User: The target is a bacterial transcription regulator PadR N-terminal domain-containing protein.

Target sequence: MKNHRELLKGSTDHLLLSLIEQEPTYGYQLIKEIGKRSGGYFQFKESTLYPALHRLENEGFIEGKWERLPNGQERRYYYLTESGRRVLNEKRNEWLGFSAAVNLVIEPVKVSEGVKF

Starting minibinder sequence: PKLEDAIVKVGYVQDGGRNRLLIELRFPELAVVITIVQDQDDPDIVNVYQFDLKKMESKILKVRVPEPQKNVEKVMRKVLEEVDKQ

The two are predicted to dock like this:
Amino acid sequence: MKNHRELLKGSTDHLLLSLIEQEPTYGYQLIKEIGKRSGGYFQFKESTLYPALHRLENEGFIEGKWERLPNGQERRYYYLTESGRRVLNEKRNEWLGFSAAVNLVIEPVKVSEGVKF
Amino acid sequence: PKLEDAIVKVGYVQDGGRNRLLIELRFPELAVVITIVQDQDDPDIVNVYQFDLKKMESKILKVRVPEPQKNVEKVMRKVLEEVDKQ
Repeated sequence: MKNHRELLKGSTDHLLLSLIEQEPTYGYQLIKEIGKRSGGYFQFKESTLYPALHRLENEGFIEGKWERLPNGQERRYYYLTESGRRVLNEKRNEWLGFSAAVNLVIEPVKVSEGVKF
Repeated sequence: PKLEDAIVKVGYVQDGGRNRLLIELRFPELAVVITIVQDQDDPDIVNVYQFDLKKMESKILKVRVPEPQKNVEKVMRKVLEEVDKQ
């Protein structure tokens, strides 16, 4: 039915950690940024977002803090922990190896045949 | 879980030109976090994300609470009533 789902499970944590590493941010902003930077390919719902944030915080990979804005309202910002940085680096390396291996299988020789034309 | 046992934080999510209510209830003795977020489409619905910190499991439900920004305590009590029915 939806093979996207298994790819999304492995990518959700990676995408969230990567954005939080770039700058501390609040939950809904993560959905907007993922959607924008992926050209709409990823369209996360809050029902995917908040469980993932809870899990990452509980595992110690991110830390949530409540910060008061100048207008008096509070927002929950997320910060990457040292443990989160290590996990992010591992996931990046795994992805780089995985994607390189996939590309070797799906497009093995088109560059060499391009010399013919 | 009882509201009196929760560590409560109330804030907002910026959604375009409007703010949506965001409430976090932490129950340290139960190892549970409940996040309540006003729905994007129906302003009288709140989405409830329960996370069990020991089991690493989450449950999601929707609760109708008219005009939730006008009485935040009513939102929390209504949500906890619905959670207890689970």

Advisor: All structures and effects on binding here are a prediction model's estimates, not measurements.

User: With binder tyrosine 12 to arginine, asparagine 19 to threonine and glutamine 40 to tyrosine, is binding tightened or loosened?

Advisor: Loosened, by the look of the prediction. Originally, Tyr12 rests against target Gln73 and pairs backbones with Glu74, while Asn19 and Gln40 hydrogen-bond to target Gln73 and Tyr28, respectively. The variant cannot be placed reliably, so which change hurts is unclear. The starting design remains the incumbent.

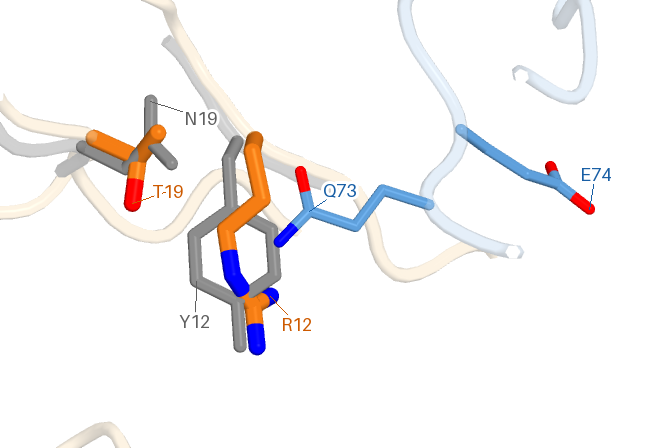
Tyrosine 12 to arginine and asparagine 19 to threonine, with old side chains gray, new ones orange, and target Gln73 and Glu74 blue. The close-ups each come from a single predicted structure, whose polar contacts are dashed; the text goes by what most predictions agree on, which may be fewer bonds.

User: Does binder glutamine 14 to isoleucine compromise binding relative to the incumbent?

Advisor: Yes, it compromises predicted binding. Gln14 lies against target Arg75 and hydrogen-bonds to it. The variant's placement is uncertain, but isoleucine's side chain cannot hydrogen-bond, which suggests this spot prefers a polar residue.

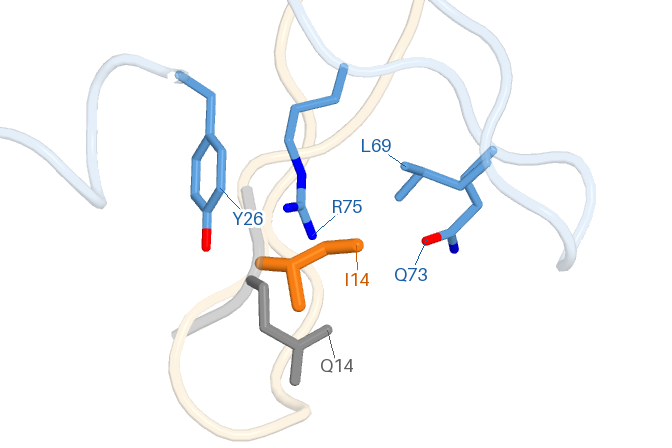
Glutamine 14 to isoleucine, with target Tyr26, Gln73 and Arg75.

User: Can you tell me whether binder glycine 11 to glutamine with phenylalanine 51 to leucine damages the interface?

Advisor: Yes, binding is expected to suffer greatly. Gly11 only grazes target Trp66 and Glu74, while Phe51 covers the target's helical His54, Arg55 and Asn58. No dependable complex emerges. Glutamine might crowd the first site, or leucine might cover the second less well.

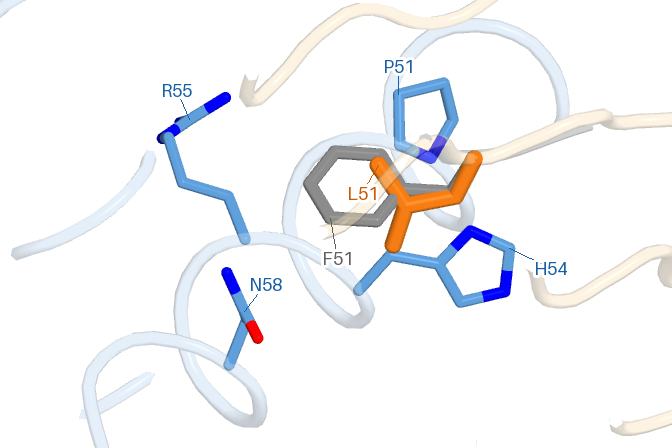
Phenylalanine 51 to leucine, overlaid on the earlier pose, with target His54, Arg55 and Asn58.

User: Were the binder to carry glutamate 24 to isoleucine and tyrosine 49 to glutamine, how would it fare?

Advisor: Far worse than the incumbent, as modelled. Glu24 hydrogen-bonds to target Trp66 and forms a salt bridge with Arg76. Tyr49 lies across target Glu46, Ser47 and Tyr50. The new contacts are unresolved, but losing either the charge or the ring could be costly.

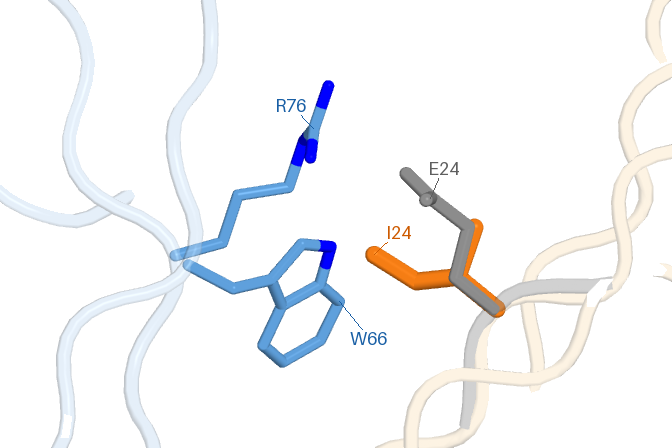
Glutamate 24 to isoleucine, overlaid on the earlier pose, with target Trp66 and Arg76.

User: Do binder arginine 20 to methionine, glutamate 24 to aspartate and isoleucine 60 to glutamine improve binding?

Advisor: No, they make predicted binding much worse. Arg20 and Glu24 pair with the opposite charges of target Glu46 and Arg76, and Ile60 touches target Ser47. Aspartate keeps the charge but may fall short of its partner, though without a trustworthy structure that is conjecture.

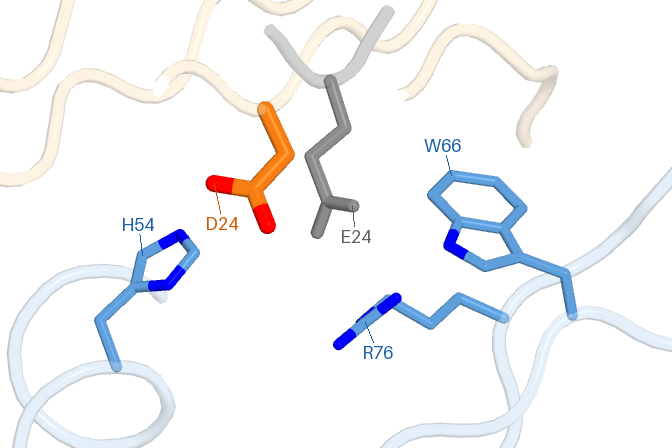
Glutamate 24 to aspartate, with target His54, Trp66 and Arg76.

User: With binder leucine 22 to phenylalanine, arginine 26 to lysine and tyrosine 49 to tryptophan, is binding tightened or loosened?

Advisor: Greatly loosened, according to the prediction. Leu22 touches target Trp66, Arg26 forms a salt bridge with target Glu57, and Tyr49 sits against the target helix bearing Tyr50. The substitutions preserve general chemistry but alter size or reach. With no credible placement, none can be singled out.

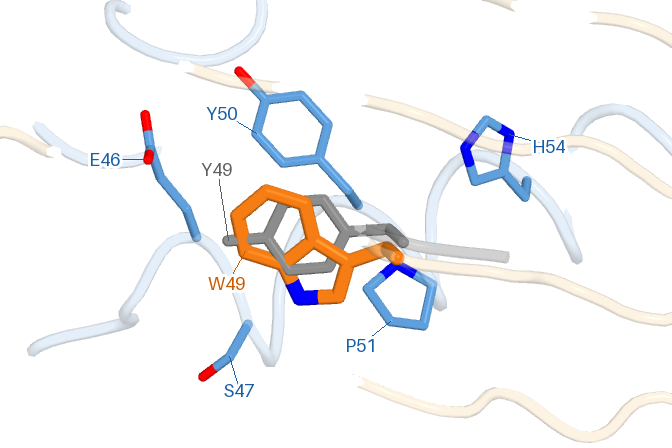
Tyrosine 49 to tryptophan, with target Glu46, Ser47 and Tyr50.

User: Do binder asparagine 19 to leucine and phenylalanine 51 to aspartate compromise binding?

Advisor: Yes, severely, in the prediction. Leucine cannot reproduce Asn19's hydrogen bond to target Gln73, and aspartate puts a small charged group where a ring covers target His54, Arg55 and Asn58. Either could matter, as the variant's binding mode is undetermined.

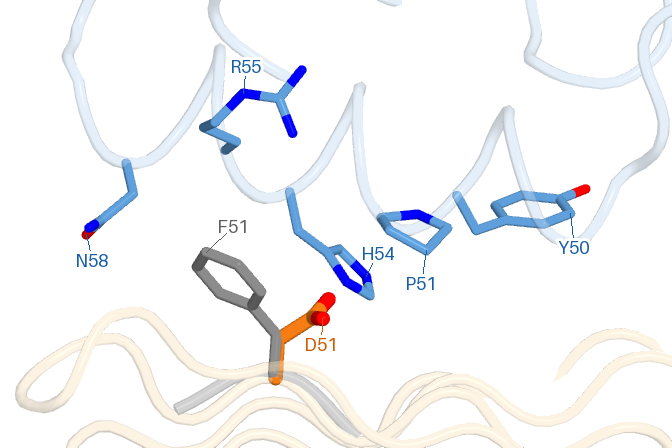
Phenylalanine 51 to aspartate, overlaid on the earlier pose, with target His54, Arg55 and Asn58.

User: Can you tell me whether binder valine 13 to glutamate with leucine 22 to phenylalanine damages the interface?

Advisor: No, binding is expected to benefit, and this variant becomes the incumbent. Val13 simply touches target Tyr28, whereas Glu13 hydrogen-bonds to target Tyr50 and the backbone of Gly27 and Tyr28. A carboxylate suits such donors, perhaps enough to offset the nearby target Glu46. Phe22 keeps leucine's contact with target Trp66 and also reaches Tyr50 and Arg76. Elsewhere, binder Tyr12 gains a backbone hydrogen bond to target Arg75, while binder Gln14 and Gln40 lose their bonds to target Arg75 and Tyr28. Neither substitution can take sole credit.

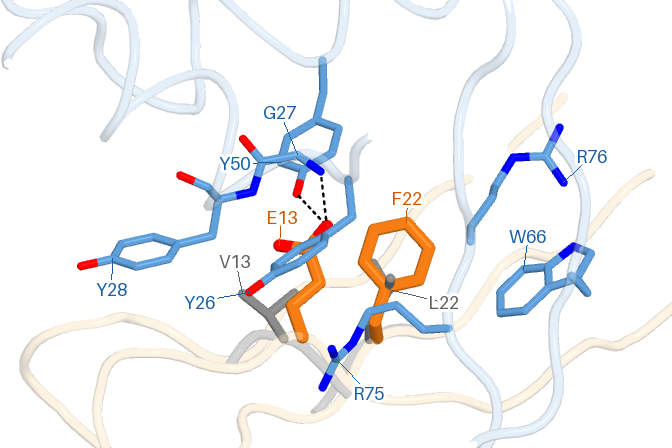
Valine 13 to glutamate and leucine 22 to phenylalanine, with target Gly27, Tyr28, Tyr50, Trp66 and Arg76.

User: Were the binder to carry methionine 56 to asparagine, how would it fare?

Advisor: Far better than the incumbent, as modelled, so it is carried forward. Met56 only leans on target Arg55, Asn58 and Glu59. Asn56 still touches Arg55 and hydrogen-bonds to the other two. An amide, able to both donate and accept, probably suits this polar helix face better than a greasy chain.

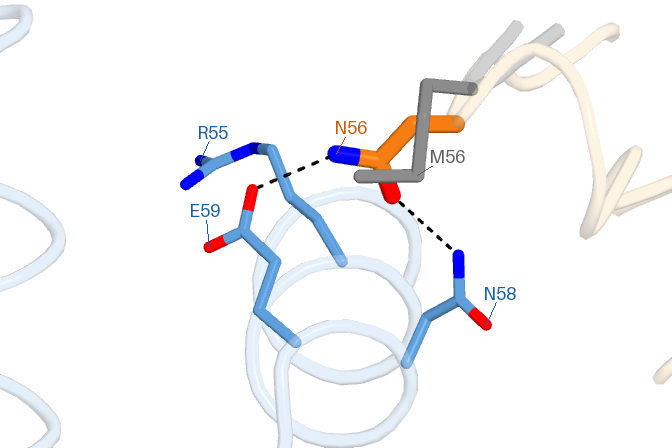
Methionine 56 to asparagine, with target Arg55, Asn58 and Glu59.

User: Do binder arginine 20 to asparagine, arginine 26 to tryptophan and valine 37 to isoleucine improve binding?

Advisor: No, computed binding is much worse. Asn20 and Trp26 make no lasting contact, forfeiting salt bridges to target Glu46 and Glu57. Ile37 touches target Tyr50 as valine does. A new bridge from binder Lys9 to target Glu74 apparently fails to compensate, although the lost bridges need not matter equally.

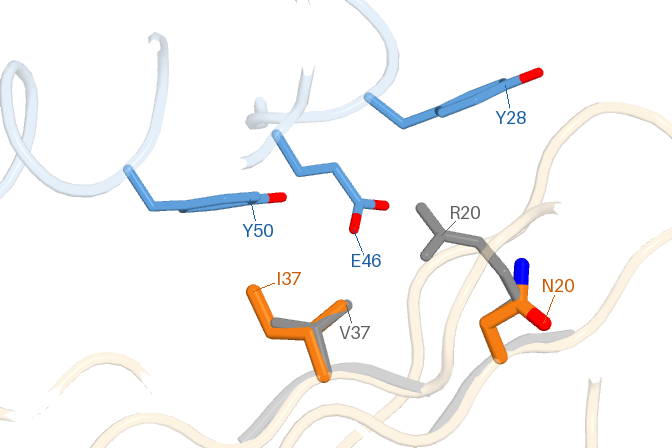
Valine 37 to isoleucine and arginine 20 to asparagine, with target Tyr28, Glu46 and Tyr50.

User: With binder lysine 9 to arginine, tyrosine 12 to glutamate and leucine 53 to lysine, is binding tightened or loosened?

Advisor: Tightened, the prediction suggests, making this the incumbent. Arg9 stays against target Trp66 and adds a salt bridge to Glu74. Glu12 keeps the backbone pairing with target Glu74, adds contact with Leu69 and forms a salt bridge with Arg75. Lys53 meets target Asn58 just as leucine does. Matching the target strand's charges plausibly helps, but no substitution is isolated.

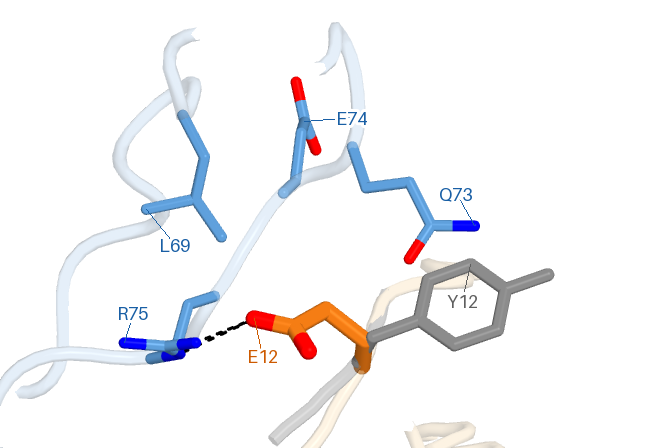
Tyrosine 12 to glutamate, with target Leu69, Glu74 and Arg75.

User: Do binder glutamate 13 to aspartate, phenylalanine 51 to aspartate and isoleucine 60 to leucine compromise binding?

Advisor: Yes, predicted binding falls sharply, and no convincing complex forms. Asp13 may be too short to span target Tyr28 and Tyr50, Asp51 lacks the ring that covers target His54, and Leu60 reshapes the side chain beside target Ser47. Their effects cannot be separated.

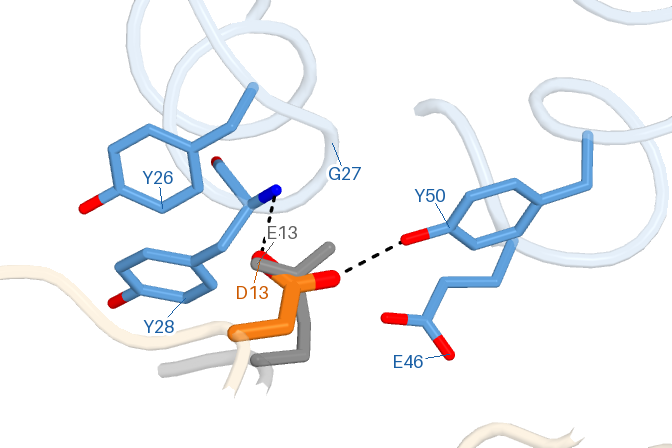
Glutamate 13 to aspartate, with target Gly27, Tyr28 and Tyr50.

User: Can you tell me whether binder glutamate 12 to isoleucine, glycine 16 to aspartate and isoleucine 60 to valine damage the interface?

Advisor: No, binding is expected to hold, and the incumbent stays. Ile12 loses the bridge to target Arg75 but retains backbone pairing with Glu74. Asp16 hydrogen-bonds to target Tyr28 in place of glycine's backbone, and Val60 loses touch with target Ser47. These changes may be minor or may cancel.

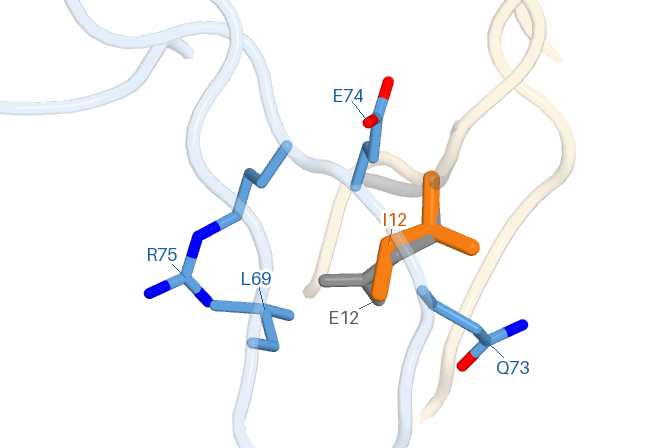
Glutamate 12 to isoleucine, with target Leu69, Glu74 and Arg75.

User: Were the binder to carry glutamine 14 to aspartate, asparagine 19 to proline and phenylalanine 22 to leucine, how would it fare?

Advisor: It is modelled on par with the incumbent, which stays. Asp14 adds a hydrogen bond to target Tyr26, which glutamine merely touches. Pro19 gives up the bond to target Gln73, and Leu22 keeps target Trp66 but loses Tyr50 and Arg76. The larger ring seems dispensable in this combination.

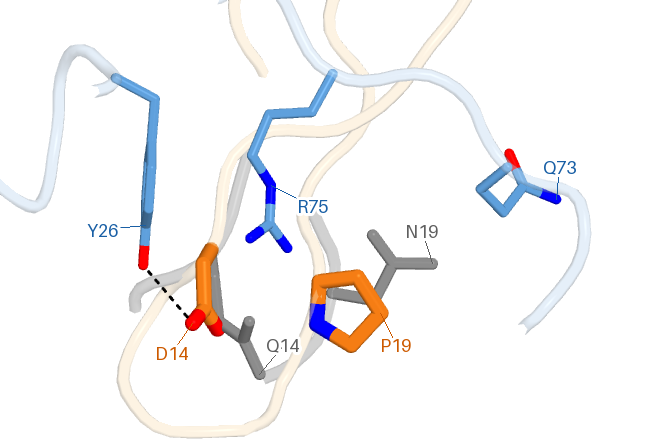
Glutamine 14 to aspartate and asparagine 19 to proline, with target Tyr26, Gln73 and Arg75.

User: Do binder arginine 9 to lysine and glutamate 12 to valine improve binding?

Advisor: No, they are predicted to be roughly neutral and are not kept. The salt bridges to target Glu74 and Arg75 disappear, while contact with target Trp66 and the backbone pairing survive. Those bridges therefore seem an incomplete explanation for the earlier gain.

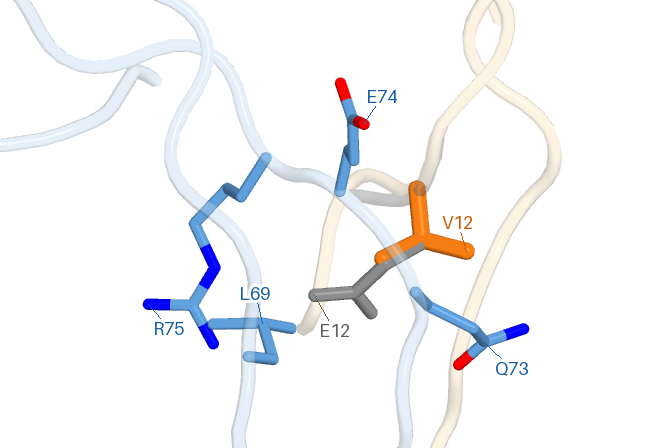
Glutamate 12 to valine, with target Gln73, Glu74 and Arg75.

User: With binder arginine 9 to glutamate and glutamate 13 to phenylalanine, is binding tightened or loosened?

Advisor: Loosened, going by the prediction. Glu9 puts a like charge beside target Glu74, replacing a salt bridge. Phe13 touches target Tyr28 but loses the hydrogen bonds to its backbone and to Tyr50. Binder Glu12 also loses its bridge to target Arg75. Repulsion and lost hydrogen bonding could both contribute.

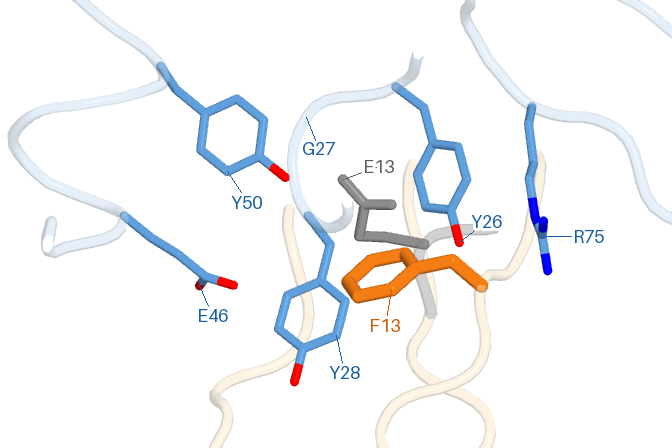
Glutamate 13 to phenylalanine, with target Tyr28, Tyr50 and Arg75.

User: Does binder arginine 20 to alanine compromise binding?

Advisor: No, predicted binding matches the incumbent, which stays. The salt bridge to target Glu46 goes, but binder Glu13 also stops sitting close to that like charge, possibly compensating. The earlier setback involving Asn20 may thus owe more to Trp26 or Ile37 on the binder.

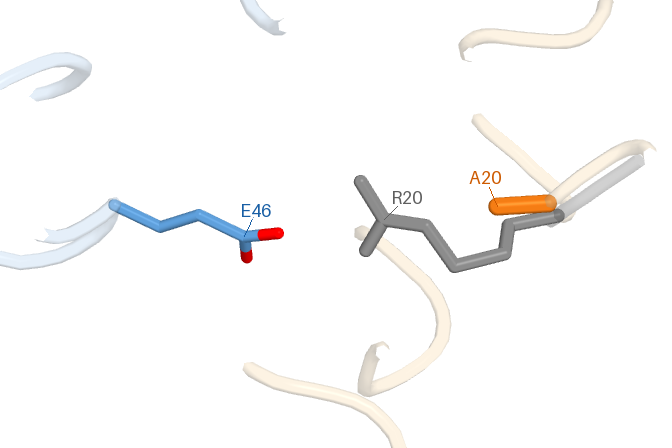
Arginine 20 to alanine, with target Glu46.

User: Which design is best overall?

Advisor: The binder carrying Arg9, Glu12, Glu13, Phe22, Lys53 and Asn56. It has a confidently modelled interface and is predicted to bind far better than the start.

Its sequence: PKLEDAIVRVGEEQDGGRNRLFIELRFPELAVVITIVQDQDDPDIVNVYQFDKKKNESKILKVRVPEPQKNVEKVMRKVLEEVDKQ

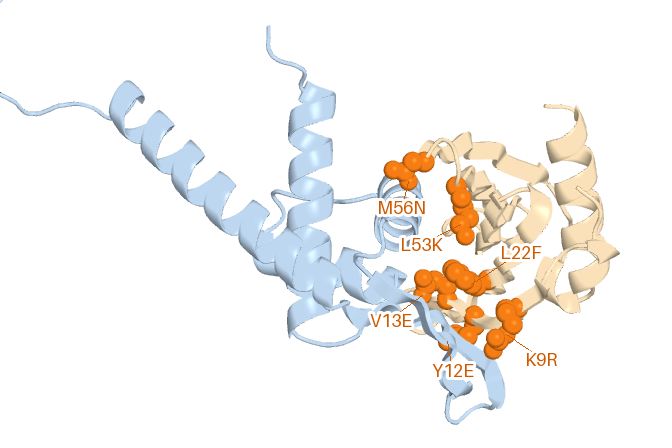
The whole final complex, with the target pale blue, the binder pale orange and side chains that differ from the start as orange spheres.

User: What does this target want from a binder?

Advisor: Most clearly, the predictions favor a short amide at binder position 56, hydrogen-bonding to target Asn58 and Glu59. They also favor a polar residue at binder position 14 and, from combined substitutions, glutamate at 13, reaching target Tyr50 and the Tyr28 backbone.

On similarly combined evidence, they favor keeping the binder's aromatic Tyr49 and Phe51 against the target helix, Glu24 opposite target Arg76, and Arg26 opposite target Glu57. Binder position 12 pairs through its backbone and accepts varied side chains, 22 accepts leucine or phenylalanine, and 20 can do without its charge.

They argue against removing the ring at binder position 51, shortening the glutamates at 13 or 24, making 13 or 14 hydrophobic, or placing an acid at 9 beside target Glu74.